Questions and answers on a computed binder for a nucleotidyltransferase

The target is a nucleotidyltransferase from Metallosphaera hakonensis, shown here as a sequence that may be one domain of the protein.

Target sequence: MRRGVKFLSKYYPDYLLIGRVARNIYAIPETTLDIDFLVDLDDKLRLSELMQNLPLDSQIFPKDLGHWQYRLVVRGIRIDLVKPKGFILTEEVISRRRIVNLEKVGKIQVISPEDLALLYVLASMERGVRDLIKAKDVMDYSRARHDFNTDYFLKRCNEHKVIPLCIKLISLDKVDKFPVL

Starting binder sequence: DDENLVKIRPDDSPRIKAMGRAFLAVQLAFRRPLNYYKRKIAADPGNEDAKRKFRATNRKRIKELVKVVLKF

Co-folded model of the target and the binder:
């Protein structure tokens, strides 16, 4: 995993850890073999350069083109490269990254808990209430630790035109009352 | 190895479907030769000729995938 992240960082120095491993930092940890990184896959030149310089015996293949995903395999470790559909990647998203030291990986750049919660809110619009539960878990855990900027989260929700859902998420005690969109 | 093949969904846009078909064509063209050398390496991990041919074949596959990336 350390070598895969080092390789990735050479071509996408602004990568952001997302998905289950990022949620494990901000919520109840789960064991996983997969690791997800938000990278700017619209930058086709960086993607093509990465693909042309793969480490020995590594692979890359498209995983889900409708969701803009590629799977990189380095030393048997699956690394998913993701540009979530509809997510607006700005300099502020990158500047709010957290630097976390993960066992067996070292220092890694992680998406902010606010933008991670937003990613799950956006995913819930296609995948349903389970992703709203994940958004709430990240939010509630981080708020309990005084580590969640609600104003920034709501600004990001407004930028993505999902303010009503985000306000309900902040207000609800349980996810079983979330609206179906 | 179905998990490694690109999935083309009925509700994908025409552009995404075309891109997916192009990726899939590359994957299928290289599947048999890559599996052949992979089996030879599994049977004899010291077979450096098979390893070299696997790597050369995989480099050709990557070149074709890069063409798809840059086209779409």
């Amino acid at each position: 995993m350390r070598r895969g992240v080092k390789f990735l960082s050479k071509y996408y120095p602004d990568y952001l850890l997302i998905g289950r491993v990022a949620r494990n930092i901000y919520a109840i940890p789960e064991t996983t073999l997969d690791i997800d990184f938000l990278v700017d896959l619209d930058d086709k030149l960086r993607l093509s350069e990465l693909m042309q310089n793969l480490p020995l015996d590594s692979q890359i293949f498209p995983k889900d083109l409708g969701h803009w995903q590629y799977r990189l395999v380095v030393r048997g470790i699956r690394i998913d490269l993701v540009k979530p559909k509809g997510f607006i990647l700005t300099e502020e998203v990158i500047s709010r990254r957290r630097i976390v030291n993960l066992e067996k990986v070292g220092k890694i750049q992680v998406i902010s808990p606010e933008d991670l919660a937003l990613l799950y809110v956006l995913a819930s619009m296609e995948r349903g209430v389970r992703d709203l539960i994940k958004a709430k878990d990240v939010m509630d855990y981080s708020r309990a630790r005084h580590d969640f900027n609600t104003d920034y989260f709501l600004k990001r929700c407004n930028e993505h035109k999902v303010i009503p859902l985000c306000i309900k998420l902040i207000s609800l005690d349980k996810v079983d009352k979330f609206p179906v969109l | 190895d179905d998990e490694n093949l690109v999935k083309i969904r009925p509700d994908d846009s025409p552009r995404i479907k075309a891109m997916g078909r192009a990726f899939l064509a590359v994957q299928l063209a290289f599947r048999r030769p890559l599996n052949y050398y992979k089996r030879k390496i599994a049977a004899d991990p010291g077979n450096e000729d098979a390893k070299r041919k696997f790597r050369a074949t995989n480099r050709k596959r990557i070149k074709e995938l890069v063409k798809v990336v840059l086209k779409f």

Every structure and every outcome below is a computer model's prediction, and none has been tested in the laboratory.

What happens when the binder's Ile62, in helix 2, becomes lysine? The change is I62K, made on the starting design, which is the best design so far at the outset. It swaps a greasy, branched side chain for a long, positively charged one.

Result: The variant is predicted to bind more weakly, by a plain margin, and the starting design stays in place. Ile62 sits against the target's Met51 and Leu54, both nonpolar. With lysine there, the model no longer settles on a trustworthy arrangement of the two proteins, so no new contacts can be read. A likely reason is that a charge is costly to bury against such oily neighbours.

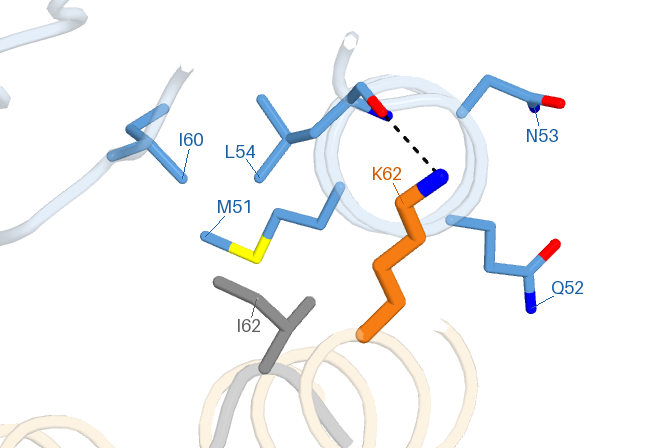
I62K in close-up, with the old isoleucine in gray, the new lysine in orange and the target's Met51, Gln52, Asn53, Leu54 and Ile60 in blue. In every panel, a dashed line is a polar contact in that particular model; some don't hold up in repeat predictions, and the text doesn't count them.

What if Arg9, in the loop near the start of the binder, becomes glycine? R9G takes away the whole side chain, charge included.

Result: Predicted affinity is about level with that of the best design so far, and the change is not kept. Arg9 forms a salt bridge with the target's Asp64, and Gly9 has no lasting contact to replace it. The loss costs little in the model, perhaps because a charged pair of this kind gives up contact with water in order to form.

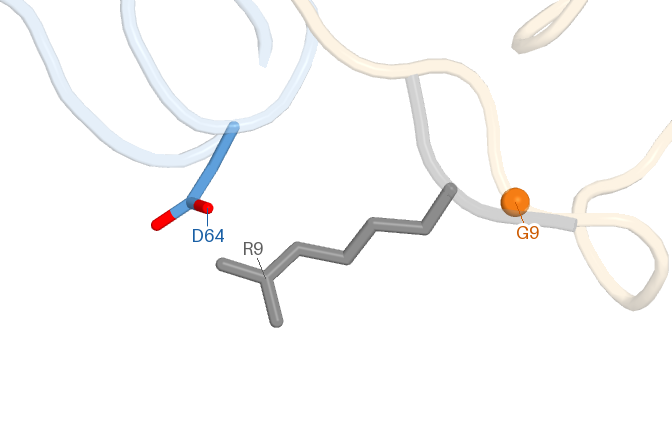
R9G in close-up, showing the position opposite the target's Asp64.

What does a much larger side chain do at Val66, in helix 2? The change is V66F, which keeps the position nonpolar but puts a bulky aromatic ring where a small branched group was.

Result: Computed binding goes down by a large margin, so valine stays. Val66 rests against the target's Met51 and Gln52. The model finds no reliable placement for the phenylalanine variant, which means its contacts cannot be described. Since the new side chain is just as greasy as the old, size is the likelier problem: the space here probably doesn't admit a ring.

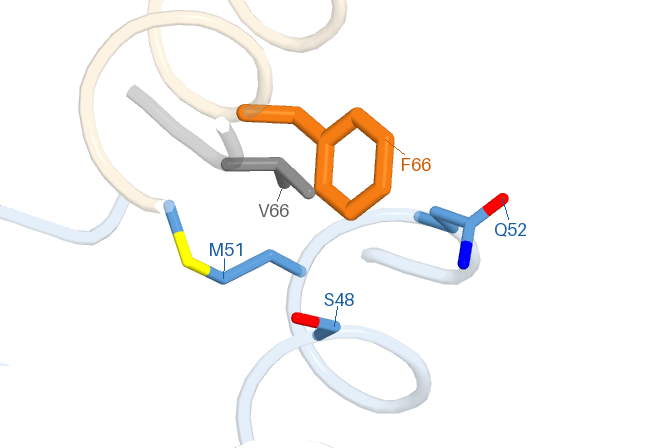
V66F in close-up, with the target's Ser48, Met51 and Gln52.

How does Leu70, near the end of helix 2, respond to being replaced by methionine? L70M trades one nonpolar side chain for another that is longer and more flexible.

Result: The change is computed to be neither favorable nor unfavorable, and the best design so far is unchanged. Leu70 lies against the target's Ser48, while Met70 reaches Lys44 instead. The binder's Asn58 also loses its side-chain hydrogen bond to the backbone of the target's Ser58. The similar character of the two side chains may explain the small effect at position 70; the contacts don't show what offsets the lost hydrogen bond.

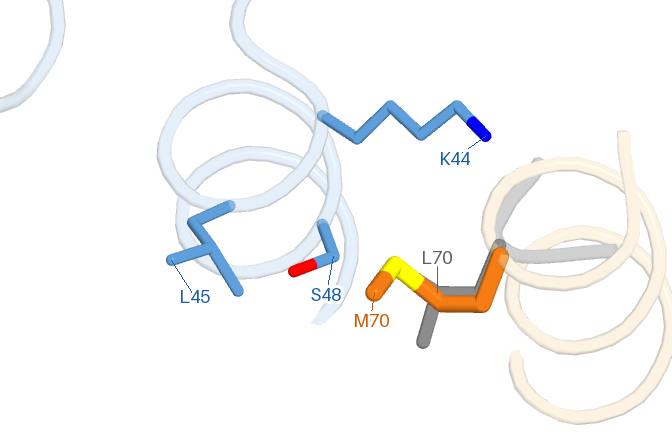
L70M in close-up, with the target's Lys44, Leu45 and Ser48.

Does it matter whether residue 3, in the binder's opening loop, is glutamate or histidine? E3H removes a negative charge and brings in an aromatic ring.

Result: Predicted affinity hardly moves, and glutamate is retained. Glu3 only grazes the target's Phe61, and His3 makes an equally slight touch on Lys63. Neither side chain has much of a hold on the target in these models, which probably accounts for the flat outcome.

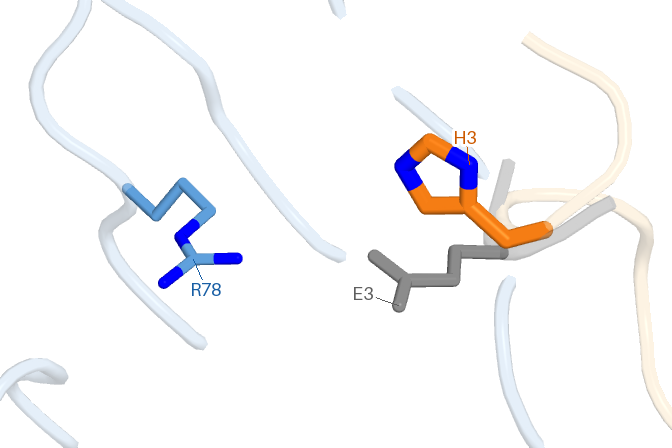
E3H in close-up, with the target's Arg78.

What follows from placing a charge at Leu65, in helix 2? The change is L65K, a nonpolar side chain giving way to a longer, positively charged one.

Result: The variant is expected to hurt binding plainly, and it is set aside. Leu65 presses on the target's Met51. The lysine version has no dependable predicted arrangement, so what the new side chain would touch is unknown. As with lysine at position 62, the probable cause is a charge put where the target offers a nonpolar surface.

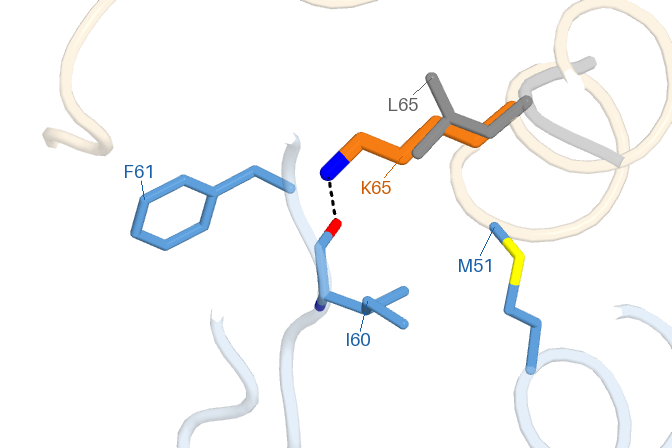
L65K in close-up, with the target's Met51, Ile60 and Phe61.

What does tyrosine do in place of Lys7, in the opening loop? K7Y exchanges a flexible positive charge for an aromatic ring with a hydroxyl group.

Result: Computed binding stays about where it was, and the change is not carried forward. Lys7 has only a faint contact with the target's Lys63. In the variant, the backbones of residue 7 and Lys63 share a hydrogen bond. That bond doesn't involve the tyrosine side chain, so the ring itself gains no clear role, which fits an outcome close to even.

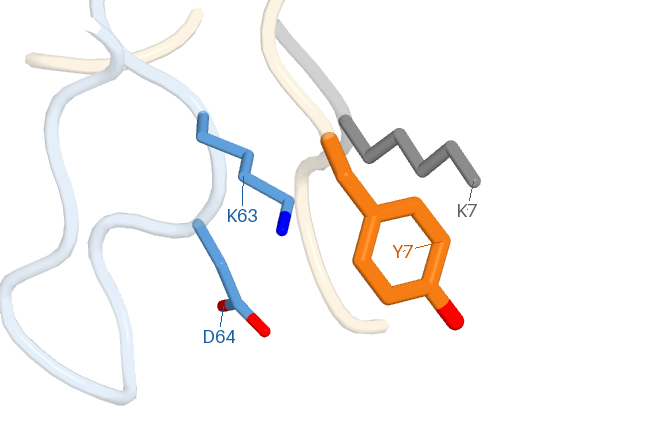
K7Y in close-up, with the target's Lys63 and Asp64.

Arg9 comes up again: what if it becomes glutamine? R9Q keeps a polar side chain of fair length but drops the positive charge.

Result: The variant is predicted to bind about as tightly as the best design so far, which keeps its arginine. The salt bridge to the target's Asp64 disappears, and Gln9 finds no steady partner. Elsewhere, the binder's Ile16 now also touches the target's Trp68. Glycine gave the same level outcome here, so the salt bridge seems to contribute little to the prediction.

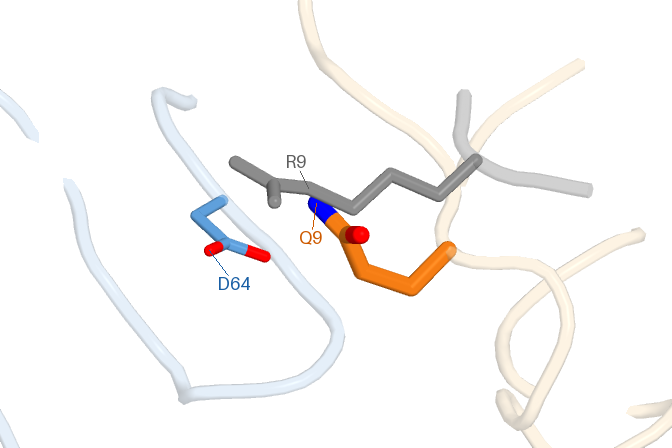
R9Q in close-up, with the target's Asp64.

Can position 65, in helix 2, take a proline? In L65P the side chain remains nonpolar, but proline is a residue that fits poorly inside a helix.

Result: Predicted affinity decreases sharply, and leucine stays. Leu65's contact with the target's Met51 can't be compared with a new one, because the model offers no credible pose for the variant. The likeliest explanation is a disturbed helix 2, the segment that carries many of the binder's contacts.

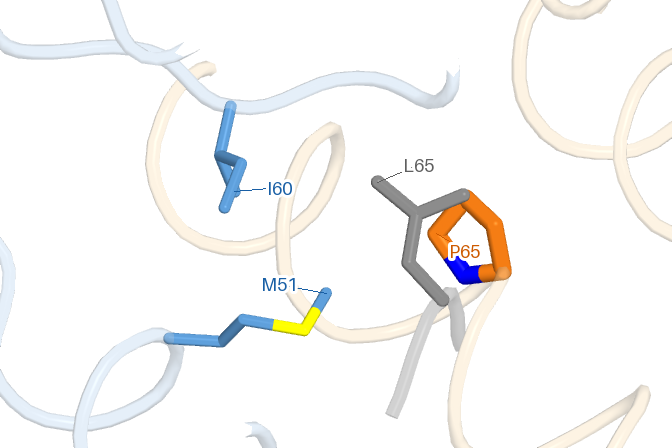
L65P in close-up, with the variant laid onto the earlier design's pose beside the target's Met51 and Ile60.

And what of proline one residue further on, at Val66? The change is V66P, again nonpolar for nonpolar within helix 2.

Result: This change is computed to be unfavorable, by a plain margin, so it goes no further. Pro66 still touches the target's Gln52 and swaps Met51 for Ser48. Around it, Glu3 gains a salt bridge with Arg78, Phe23 moves from Leu65 to Met51, and Asn58 bonds to the backbone of Leu56 instead of Ser58. Arg61 loses its hydrogen bond to the backbone of Ile60. This mixed tally doesn't settle the matter, though strain in the helix is a reasonable suspicion.

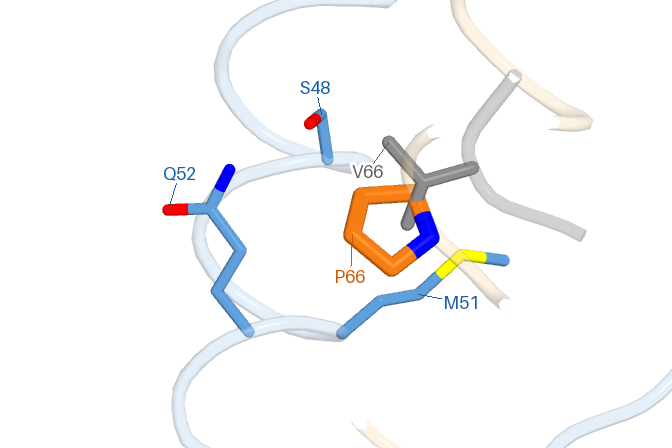
V66P in close-up, with the target's Ser48, Met51 and Gln52.

What happens when Ile16, in helix 1, becomes glutamate? I16E replaces a greasy side chain with a negatively charged one.

Result: The variant is expected to help, plainly so, and it becomes the best design so far. Ile16 lies against the target's Leu65. Glu16 gives up that contact and forms a salt bridge with Lys85, while the binder's Arg61 picks up a contact with Phe61. The attraction between opposite charges at position 16 is the simplest explanation for the gain.

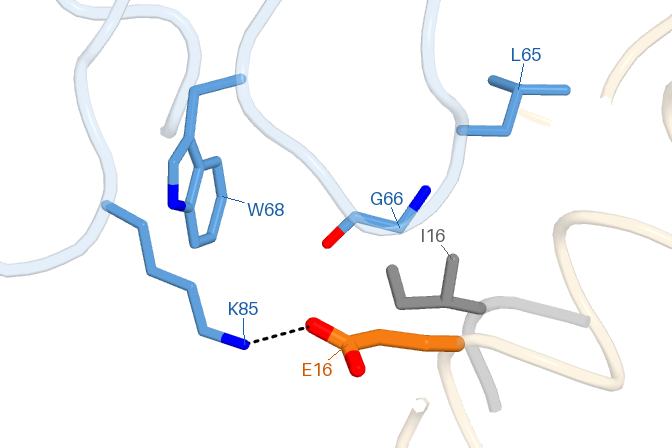
I16E in close-up, with the target's Leu65, Gly66, Trp68 and Lys85.

With Glu16 now in place, what does leucine do at Lys38, in helix 1? K38L removes a positive charge and leaves a nonpolar side chain.

Result: Computed binding goes up again, by a plain margin, and the change is kept alongside I16E. Lys38 has no lasting contact, and Leu38 merely brushes the target's Gln59. The larger shifts are in the opening loop: Glu3 leaves Phe61, bonds through its backbone to Lys63 and forms a salt bridge with Arg78, while Asn4 takes up contact with Phe61. How a change at position 38 would bring these about isn't clear from the contacts.

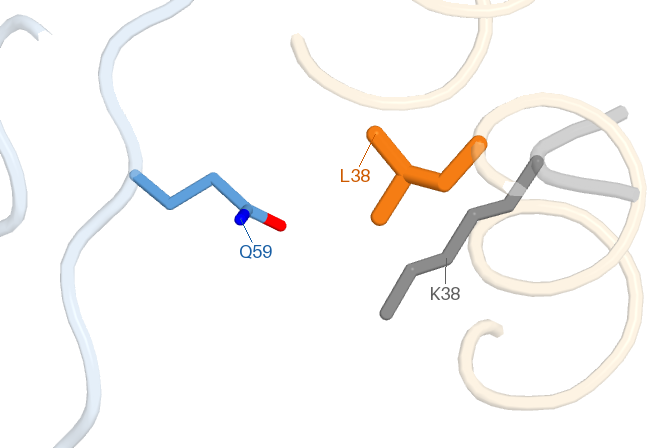
K38L in close-up, with the target's Gln59.

Arg9 is now tried as tyrosine: what does a large aromatic ring do in that loop? The change is R9Y, made on the design carrying I16E and K38L.

Result: The variant is predicted to bind far more weakly, and arginine remains. In this design Arg9 has both a salt bridge with the target's Asp64 and a hydrogen bond to His67. The tyrosine variant yields no pose worth trusting. Glycine and glutamine, tried in the starting design, lost the salt bridge at little cost, so the ring's bulk is a better suspect than the missing charge.

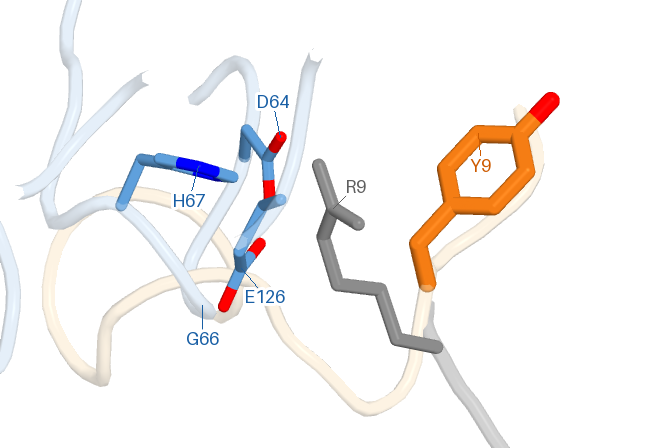
R9Y in close-up, with the variant laid onto the earlier design's pose beside the target's Asp64, Gly66, His67 and Glu126.

Is there room at Val66, in helix 2, for a slightly larger branched side chain? V66I adds a single carbon and stays nonpolar.

Result: Predicted affinity is essentially unchanged, and valine is kept. Ile66 holds the same two target residues as before, Met51 and Gln52, and the binder's Val6 adds a contact with Lys63. The close likeness of the two side chains probably explains the even outcome. Position 66 seems to accept this modest growth, unlike the full ring of phenylalanine.

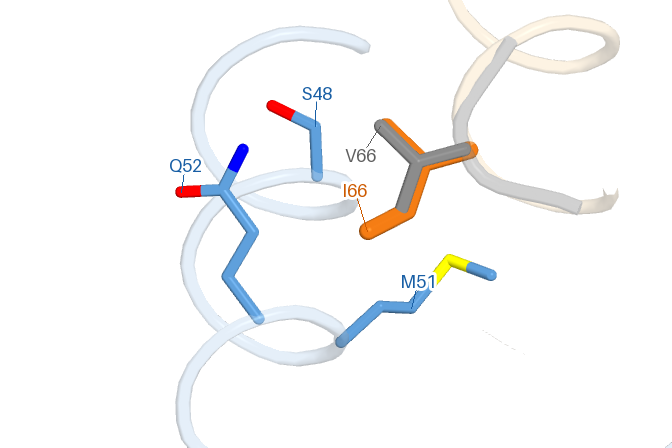
V66I in close-up, with the target's Ser48, Met51 and Gln52.

What if Asp12, in the loop before helix 1, becomes glutamine? D12Q swaps a negative charge for a longer, neutral, polar side chain.

Result: The change is expected neither to help nor to hurt, and aspartate stays. Asp12 makes only a passing contact with the target's Gly66, whereas Gln12 forms a hydrogen bond to Asp64. Losing a negative charge near that aspartate sounds useful, yet the new bond brings no visible gain in the prediction.

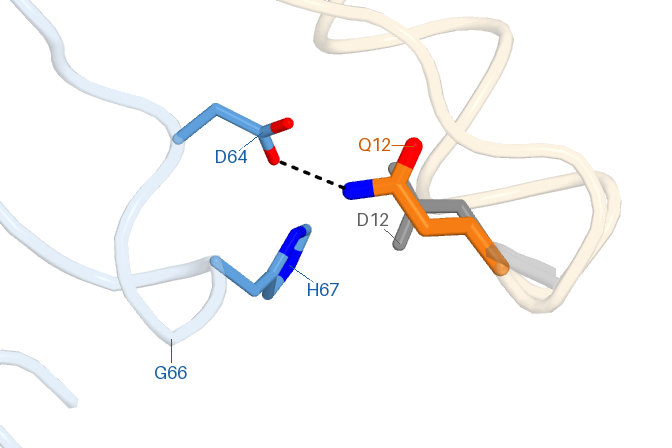
D12Q in close-up, with the target's Asp64, Gly66 and His67.

What does tyrosine do in place of Arg61, in helix 2? R61Y trades a long positive charge for an aromatic ring that can still form hydrogen bonds.

Result: The variant is predicted to bind more tightly, by a plain margin, and joins I16E and K38L in the best design so far. Both side chains form a hydrogen bond to the backbone of the target's Ile60. The binder's Phe54 loses its contact with Gln59. Because the main bond is unchanged, the gain may come from tyrosine being uncharged and more at ease beside nonpolar residues.

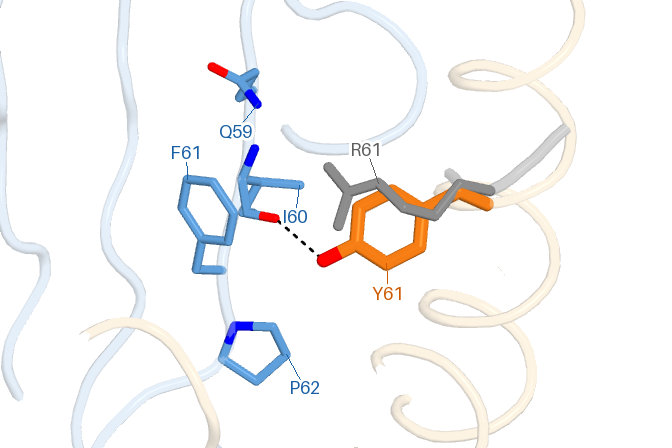
R61Y in close-up, with the target's Gln59, Ile60, Phe61 and Pro62.

Finally, what does proline do at Asn58, in helix 2? N58P removes a polar side chain and puts a poor helix former in its place.

Result: Computed binding goes down by a large margin, and asparagine stays. Asn58 makes a side-chain hydrogen bond to the backbone of the target's Ser58, and Pro58 has no steady contact. Nearby, Phe54 comes away from Asp57 and Arg55 loses its salt bridge with the same residue. A disturbed helix, together with the lost polar group, would fit this pattern.

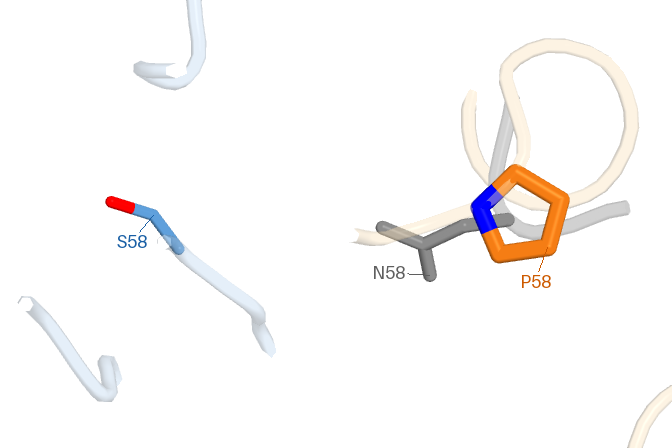
N58P in close-up, with the target's Ser58.

Which design comes out best overall? It is the one carrying I16E plus K38L plus R61Y, and its predicted gain over the starting design is large.

Final binder sequence: DDENLVKIRPDDSPREKAMGRAFLAVQLAFRRPLNYYLRKIAADPGNEDAKRKFRATNRKYIKELVKVVLKF

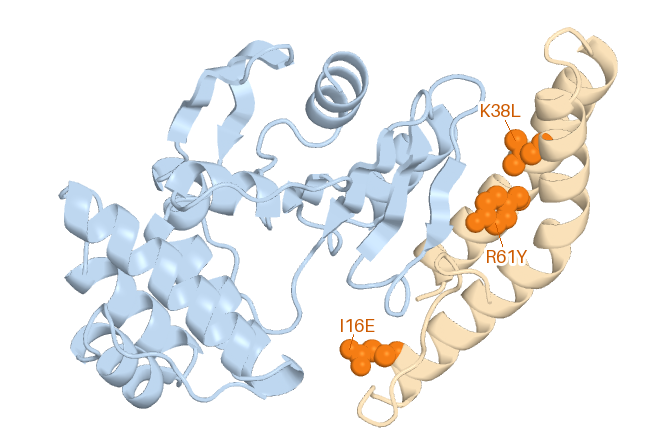
The whole final complex, with the target in pale blue, the binder in pale orange and the side chains that differ from the start as orange spheres.

What, then, does this target want from a binder? The predictions favor a nonpolar face on helix 2, where Ile62, Leu65, Val66 and Val69 gather around the target's Met51. Lysine is computed to be unfavorable at 62 and 65, and proline at 65 and 66. Position 66 accepts valine or isoleucine but not phenylalanine, and position 70 takes leucine or methionine equally well. Val69 was never varied, nor was Phe23, which reaches Pro62 and Tyr70 from helix 1, so their importance is inferred from contacts alone.

Around that face, polar and charged groups need matching partners. The predictions favor glutamate at 16, facing Lys85, and tyrosine at 61, bonded to the backbone of Ile60. Asparagine at 58 suits the backbone of Ser58, and proline there is predicted to be very costly. Arg55 pairs with Asp57, though no variant tests it directly. Leucine is favored over lysine at 38, for reasons the contacts leave open.

The opening loop is more forgiving. Positions 3, 7 and 12 each took the one change tried with little predicted effect, and position 9 tolerated glycine and glutamine but not tyrosine. What the predictions advise against is charge against the Met51 surface, proline within helix 2, and large rings at positions 9 and 66. One loose end remains in the final design: the binder's Asp11 lies near the target's Glu126, two negative charges that would be expected to repel, and no variant tries to relieve it.